Biochemist: The target is an Hsp20/alpha crystallin family protein from Halobacteria.

Target sequence: MEMPRQLRSAADRQEDVTITTRESDEGSEIIVDFGPGVEATLDRVGETAIVVAGDRQLEFDVPEDAREVTTNDGILIIKG

Starting nanobody sequence: QVQLQESGGGLVQPGGSLRLSCAASGSDIIYYTVGWYRQAPGKQREPVAISKSVDDTQYAEPVKGRFTISRDNAQNKVYLQMNSLKPEDTAVYYCWLSDVEYFRASWGQGTQVTVSS

Folding the sequences together gives this model.
Amino acid sequence: MEMPRQLRSAADRQEDVTITTRESDEGSEIIVDFGPGVEATLDRVGETAIVVAGDRQLEFDVPEDAREVTTNDGILIIKG
Amino acid sequence: QVQLQESGGGLVQPGGSLRLSCAASGSDIIYYTVGWYRQAPGKQREPVAISKSVDDTQYAEPVKGRFTISRDNAQNKVYLQMNSLKPEDTAVYYCWLSDVEYFRASWGQGTQVTVSS
Repeated sequence: MEMPRQLRSAADRQEDVTITTRESDEGSEIIVDFGPGVEATLDRVGETAIVVAGDRQLEFDVPEDAREVTTNDGILIIKG
Repeated sequence: QVQLQESGGGLVQPGGSLRLSCAASGSDIIYYTVGWYRQAPGKQREPVAISKSVDDTQYAEPVKGRFTISRDNAQNKVYLQMNSLKPEDTAVYYCWLSDVEYFRASWGQGTQVTVSS
């Protein structure tokens, strides 16, 4: 599963946004943490995901092989 | 900072059509993803359509085939053509713009669309 360029850019340009990746026999996960005390919401329109986290908003292209895109307590999770 | 002003809302019968317009100022929309959200009474705001460029558009499933987003980069305007309107389309429609450099959005004030007999 390819890392969306827009998520990589957000993490590179913002100190309190971190990305963790996991690889396992069950698949891959991309985990984006938008910082402490931040709630994140996720909207999806076609192949585009729109995330609002605090005062931030960004959009990214959902990977074609993603099985799940969810948010929980300021964490965005993409499972492949 | 980009400012957005919507127009074109109103009351229309089921099956009718409306065209919403959004005038942008403060910067050129060619540099941004633009789109429309809507919010019905008592519901969360939801995306309707986005335009990443003149030829790159995406739609929410409930409006696909009925709504068309377009942009006029030269006039700095965004449009939403709404056909085959249903009562479920009743909402305040917001023009929206994504500033990818600063990871922020700009929003218009909204325009009311009411679909009713």

Structural biologist: Every structure and binding outcome here is predicted, not measured.

Biochemist: With residues numbered sequentially along each chain, the first step is I50G in the binder's CDR2. What happens?

Structural biologist: It is expected to reduce affinity sharply. The binder's isoleucine rests against target V45 and T48, and with glycine no reliable binding arrangement emerges. Removing the side chain probably takes away nonpolar support against those target strands.

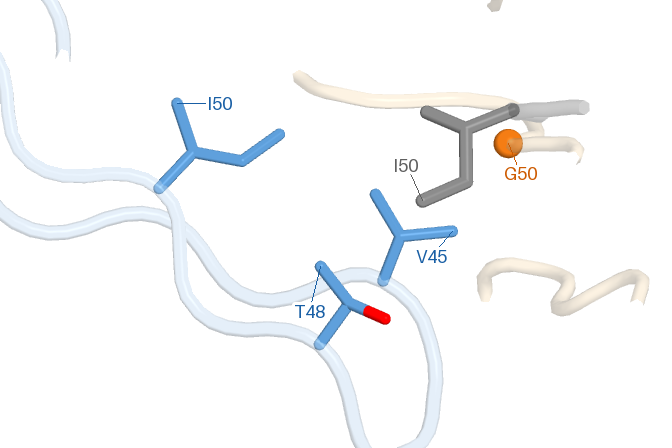
Binder I50G beside target V45, T48 and I50, with the old side chain gray, the new one orange and target residues blue. In every panel, a dashed line is a polar contact in that particular model; the description keeps to bonds found in a majority of the models.

Biochemist: What about S98E in CDR3?

Structural biologist: That is expected to hurt, so the starting design remains the baseline. Serine hydrogen-bonds to target E59, while the glutamate variant cannot be placed with confidence. Repulsion between neighboring carboxylates is a plausible cause.

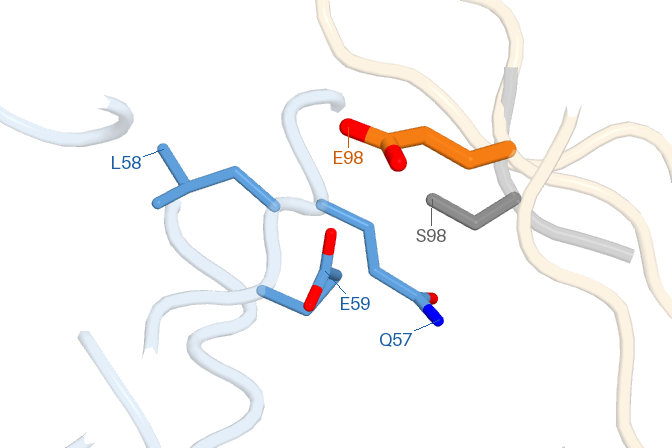
Binder S98E with target Q57, L58 and E59.

Biochemist: How does Q58D in CDR2 fare?

Structural biologist: It is expected to enhance affinity and becomes the baseline. Glutamine lies along target V45, G46 and E47, hydrogen-bonding to the E47 backbone. The shorter aspartate keeps V45 and G46 and bonds to target T48 instead. Elsewhere, binder I50 and W96 gain contact with target E59, while binder T33 and W96 lose hydrogen bonds, so the benefit may reflect a broader adjustment.

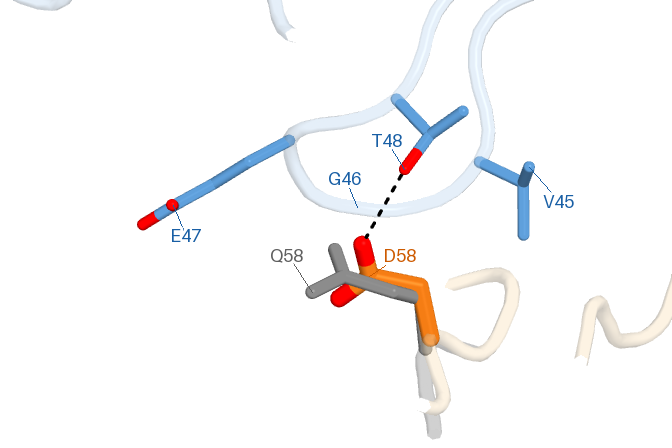
Binder Q58D with target V45, G46, E47 and T48.

Biochemist: And I50F together with D58G?

Structural biologist: The pair is expected to hurt badly. In the baseline, binder I50 touches target V45, T48 and E59, and binder D58 bonds to T48. The variant has no dependable fit. A ring might crowd the site while glycine gives up a bond, but their effects cannot be separated.

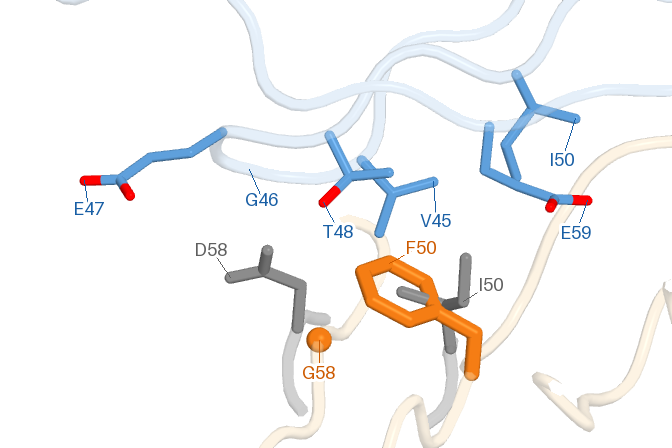
Binder I50F and D58G with target V45, G46, E47, T48, I50 and E59.

Biochemist: What comes of S98L and E101Y in CDR3?

Structural biologist: Together they are expected to help, and both join the baseline. Leucine trades serine's hydrogen bond for packing along target Q57, L58 and E59. Tyrosine lies against target R13, which the glutamate only grazes. Binder T33 also regains its bond to target E59, and binder Y37 switches its bond from target D43 to Q57. Better surface coverage may explain the gain, since even charged side chains have carbon stretches to lean on, but neither replacement earns the credit alone.

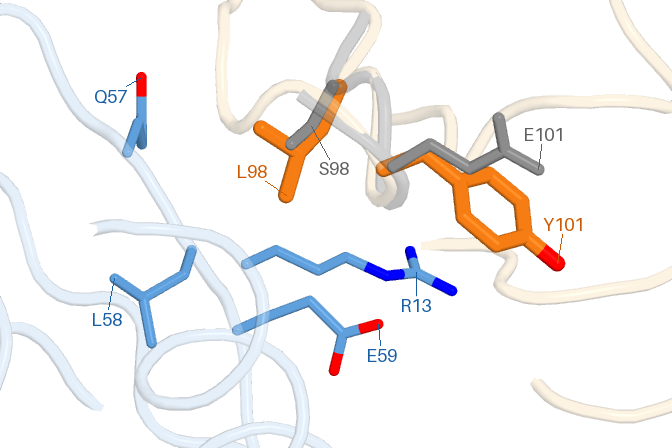
Binder S98L and E101Y with target R13, Q57, L58 and E59.

Biochemist: What does V54S in CDR2 do?

Structural biologist: Predicted affinity is essentially unchanged, and the baseline keeps valine. Neither residue has a lasting contact with the target. Binder D58 gains hydrogen bonds to the target backbone at E47 and T48, without evident benefit.

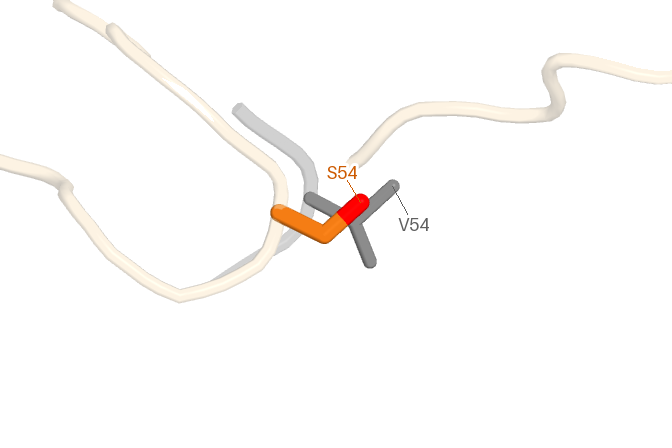
Binder V54S, with no target residue near enough to be drawn.

Biochemist: Suppose D58S is combined with F103H in CDR3?

Structural biologist: That is expected to reduce affinity greatly. Serine keeps target V45 but loses G46 and the bond to T48. Binder F103 nestles among target A10, R13, Q14 and L58, where a helix meets a strand. Histidine retains A10, L58 and the backbone hydrogen bond with target Q57, but no longer packs against R13 or Q14. Thinning both patches probably accounts for the loss.

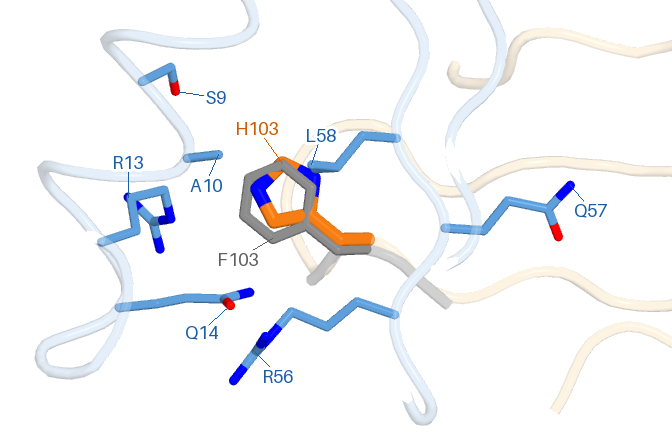
Binder F103H with target A10, R13, Q14, Q57 and L58.

Biochemist: How about Y31G, D58Q, Y101E and F103G in one step?

Structural biologist: They are expected to hurt severely. Binder position 31, in CDR1, has no stable contact either way. Glutamine exchanges the bond to target T48 for one to the E47 backbone, and glutamate forms a salt bridge with target R13. Binder G103 keeps the backbone bond to target Q57 but loses all the ring's packing. That loss is a likely contributor, though the step also undoes the favorable Q58D.

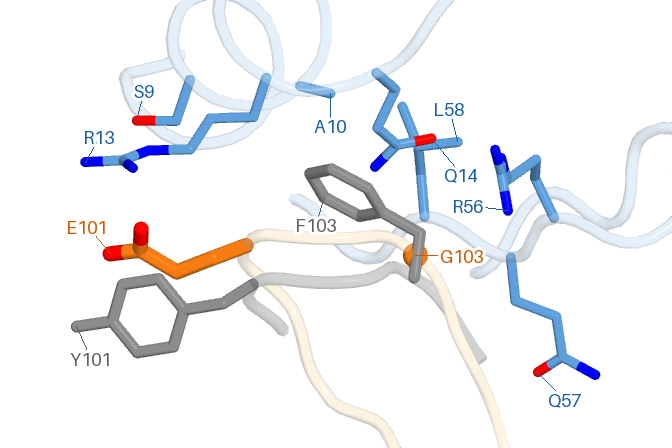
Binder F103G and Y101E with target A10, R13, Q14, Q57 and L58.

Biochemist: What is the prediction for K52Y in CDR2?

Structural biologist: It is expected to reduce affinity steeply. Lysine hydrogen-bonds to target T48 and forms salt bridges with target E59 and D61. With tyrosine, no convincing complex appears. This acidic patch seems to suit a flexible, positive side chain, which a neutral ring cannot imitate.

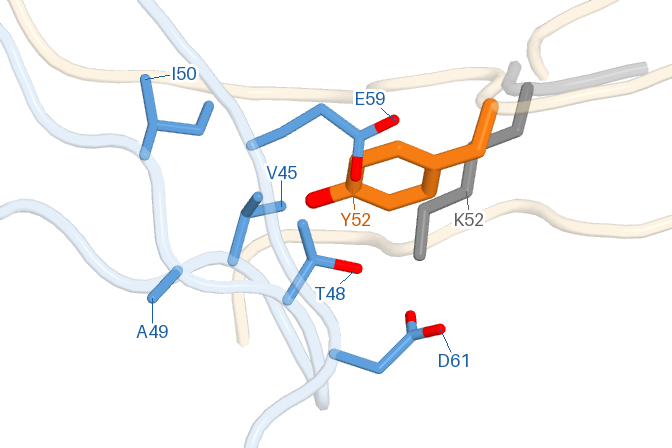
Binder K52Y, overlaid on the baseline's pose, with target V45, T48, E59 and D61.

Biochemist: And L98M with A105M, both in CDR3?

Structural biologist: These are expected to hurt a great deal. Leucine covers target Q57, L58 and E59, and alanine also touches Q57. The variant's placement is too uncertain to show new contacts. Longer side chains may overfill the space over that strand, but either could be responsible.

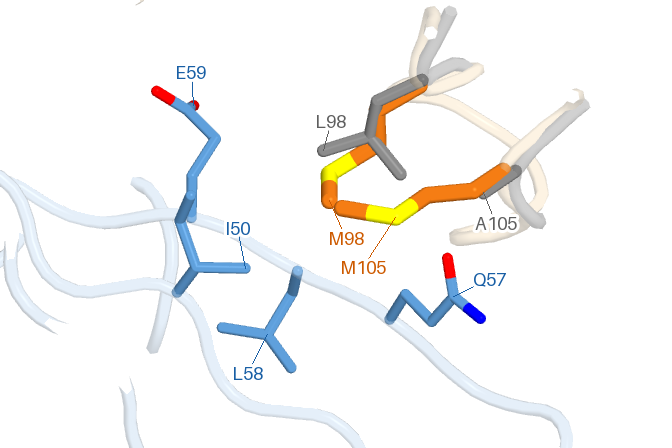
Binder L98M and A105M with target I50, Q57, L58 and E59.

Biochemist: Where do K52E, D58N, Y101D and F103W lead?

Structural biologist: The set is expected to reduce affinity. Glutamate replaces lysine's salt bridges with a negative charge near target E59 and D61, and binder D56 also ends up near D61. Asparagine keeps a bond to target T48, aspartate pairs with target R13, and tryptophan leaves R13 but reaches target L7, F34 and R56. Repulsion at the acidic patch plausibly outweighs those additions.

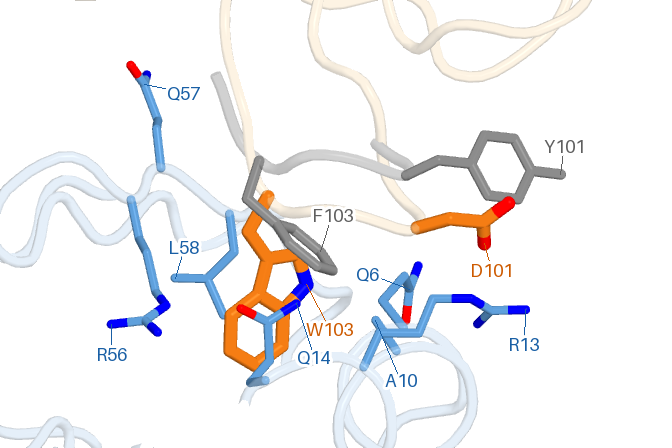
Binder F103W and Y101D with target A10, R13, Q14, R56 and L58.

Biochemist: What about D58G, Y59F, Y101V and F103S?

Structural biologist: This combination is expected to hurt. Glycine loses the bond to target T48 and only brushes V45. Binder F59, in CDR2, preserves the backbone bond with target G46, and valine still touches target R13. Serine bonds to target Q14 and contacts R56 and L58, but gives up A10 and R13. The smaller side chains at binder positions 58 and 103 are the likeliest causes.

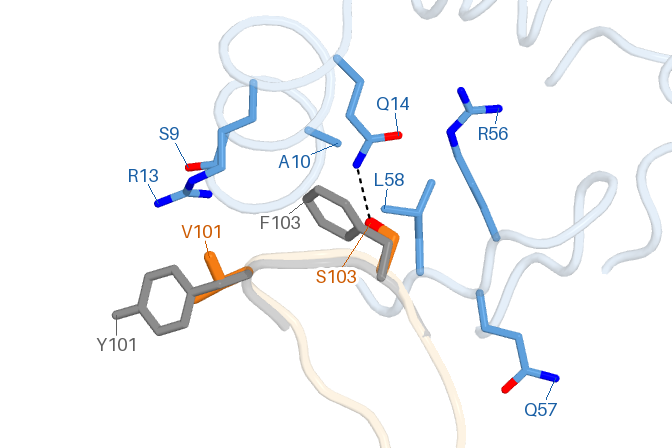
Binder F103S and Y101V with target A10, R13, Q14, R56 and L58.

Biochemist: How does R104K in CDR3 compare?

Structural biologist: It is expected to leave affinity about the same, so arginine stays. The arginine only skims target Q57, whereas lysine forms a salt bridge with target D55 and hydrogen-bonds to its backbone. The contacts do not explain why this brings no gain.

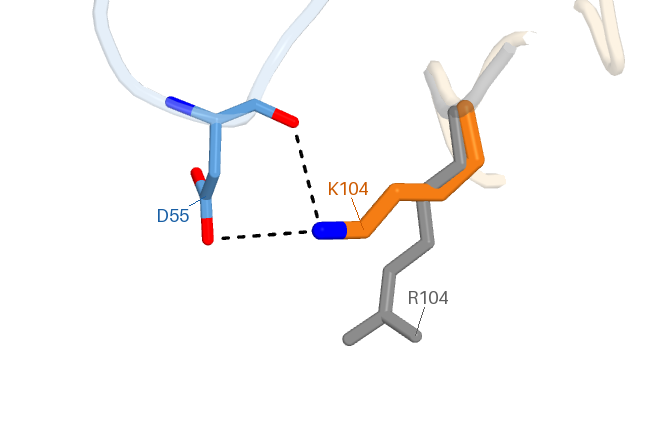
Binder R104K with target D55.

Biochemist: And T33N in CDR1?

Structural biologist: That is expected to reduce affinity markedly. Both residues hydrogen-bond to target E59, and asparagine also packs against it, so the local contacts offer no explanation. The cost may be indirect: binder K52 loses its salt bridge to E59, binder P47 leaves target I50, and binder Y37 moves its bond from target Q57 to D43.

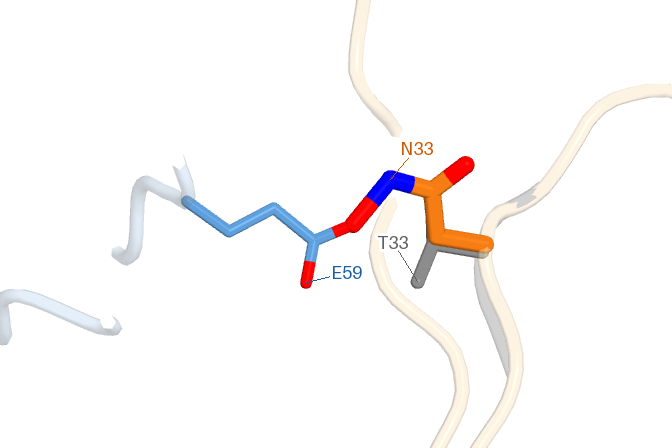
Binder T33N with target E59.

Biochemist: What follows from Y101F plus A105K?

Structural biologist: They are expected to hurt heavily. The baseline's tyrosine leans on target R13 and its alanine on target Q57, but the variant finds no trustworthy position. Phenylalanine removes only a hydroxyl, while lysine adds length and charge, making it the more suspicious replacement, though this step cannot establish that.

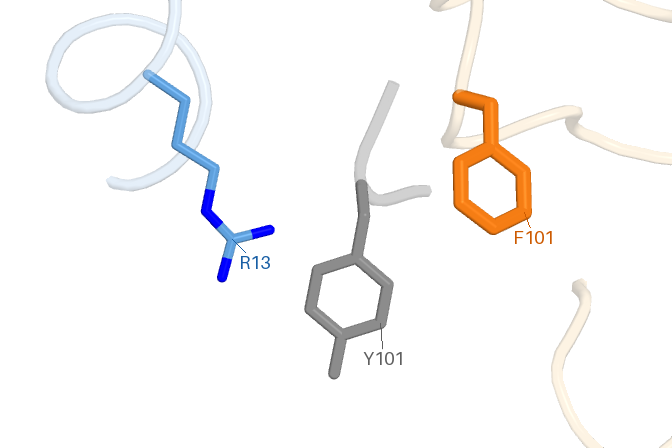
Binder Y101F, overlaid on the baseline's pose, with target R13.

Biochemist: What does L98F do on its own?

Structural biologist: It is expected to reduce affinity by a wide margin. Leucine's fit along target Q57, L58 and E59 gives way to an unresolved binding arrangement. Being hydrophobic is apparently not enough here, and a rigid ring may be too bulky.

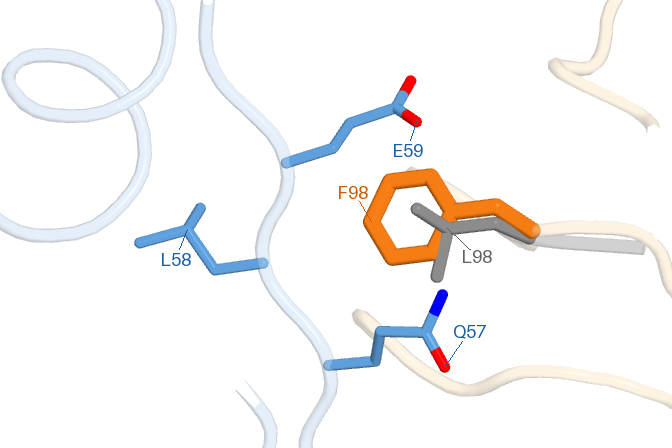
Binder L98F with target Q57, L58 and E59.

Biochemist: How do I50T, D58E, Y59H and F103Y fare?

Structural biologist: They are expected to hurt drastically. In the baseline, the CDR2 residues engage target V45, G46 and T48, while binder F103 sits between the target's helix and strand. No reliable complex is available for comparison. Making binder I50 smaller and more polar could matter, given the glycine result, but no replacement is isolated.

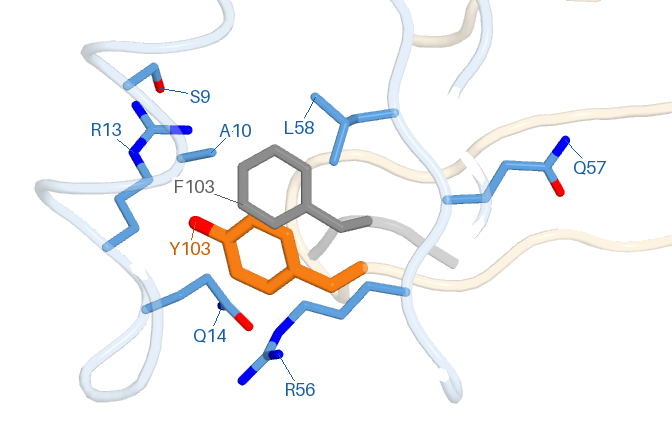
Binder F103Y, overlaid on the baseline's pose, with target A10, R13, Q14, Q57 and L58.

Biochemist: How about T33I, D58R, W96Q and F103Y?

Structural biologist: This set is expected to enhance affinity and becomes the baseline. Isoleucine replaces threonine's hydrogen bond to target E59 with packing. Arginine gives up target G46 and T48 but keeps V45 and reaches D61 for a salt bridge. In CDR3, glutamine hydrogen-bonds to target Q57, where tryptophan lies against target I50 and Q57.

Tyrosine preserves phenylalanine's contacts, adds target R56, and hydrogen-bonds to target R13 and the A10 backbone, as its added hydroxyl allows. The backbone of binder V100 also bonds to R13, while binder L98 loses touch with target L58. The gain belongs to the group.

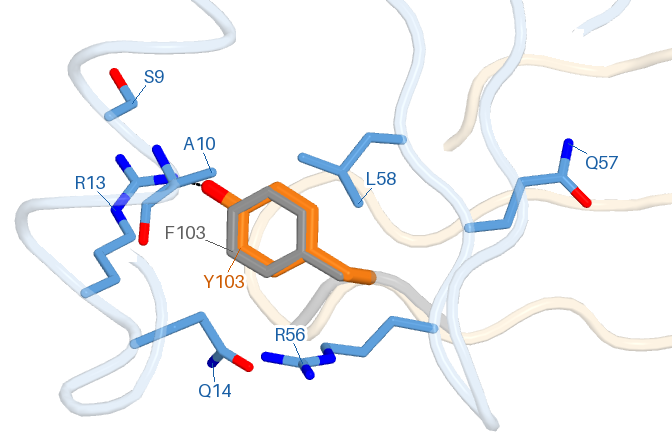
Binder F103Y with target A10, R13, Q14, R56, Q57 and L58.

Biochemist: What happens with R58D on that baseline?

Structural biologist: It is expected to hurt, so arginine is kept. Aspartate recovers target G46 and the bond to T48 but forfeits the salt bridge with target D61, and binder K52 loses its bridge to target E59. This isolates arginine's advantage in this background, probably because its reach and positive charge suit the acidic patch.

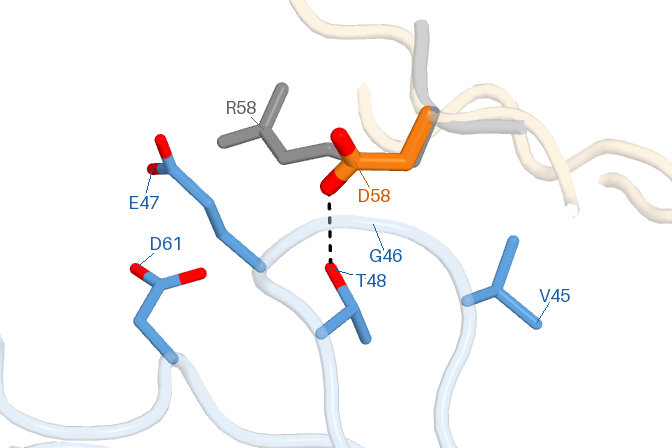
Binder R58D with target V45, G46, E47, T48 and D61.

Biochemist: Which design comes out best overall?

Structural biologist: The one carrying T33I, Q58R, W96Q, S98L, E101Y and F103Y. Together these are expected to enhance affinity greatly over the start, and the interface is predicted with confidence.

Its sequence is: QVQLQESGGGLVQPGGSLRLSCAASGSDIIYYIVGWYRQAPGKQREPVAISKSVDDTRYAEPVKGRFTISRDNAQNKVYLQMNSLKPEDTAVYYCQLLDVYYYRASWGQGTQVTVSS

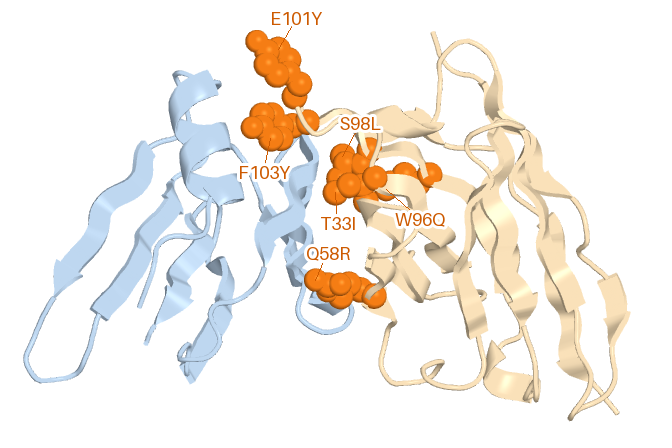
The whole final complex, with the target pale blue, the binder pale orange and side chains that differ from the start as orange spheres.

Biochemist: So what does this target want from a binder?

Structural biologist: The predictions favor long, positive side chains facing its acidic patch: binder K52 toward target E59 and D61, and binder R58 toward D61. Beside them, they favor a branched nonpolar residue, binder I50, against target V45 and T48. Binder Y37 and P47 add framework contacts, and binder Y59 pairs its backbone with target G46.

Along the target strand from Q57 to E59, the preferred combination has medium-sized aliphatic residues at binder positions 33 and 98, with a hydrogen-bonding glutamine at 96. Near target R13, it has aromatic rings at binder positions 101 and 103, with Y103 bonding to the helix while its backbone pairs with target Q57. These preferences rest largely on replacements made in groups.

In the binder, the predictions argue against stripping the side chain from 50, removing the positive charge at 52, putting glutamate or phenylalanine at 98, or using asparagine at 33. Less directly, they disfavor shrinking 103 or enlarging 105. An extra salt bridge alone does not assure a predicted gain, so the favored designs pair matching charge with side chains that fit the space.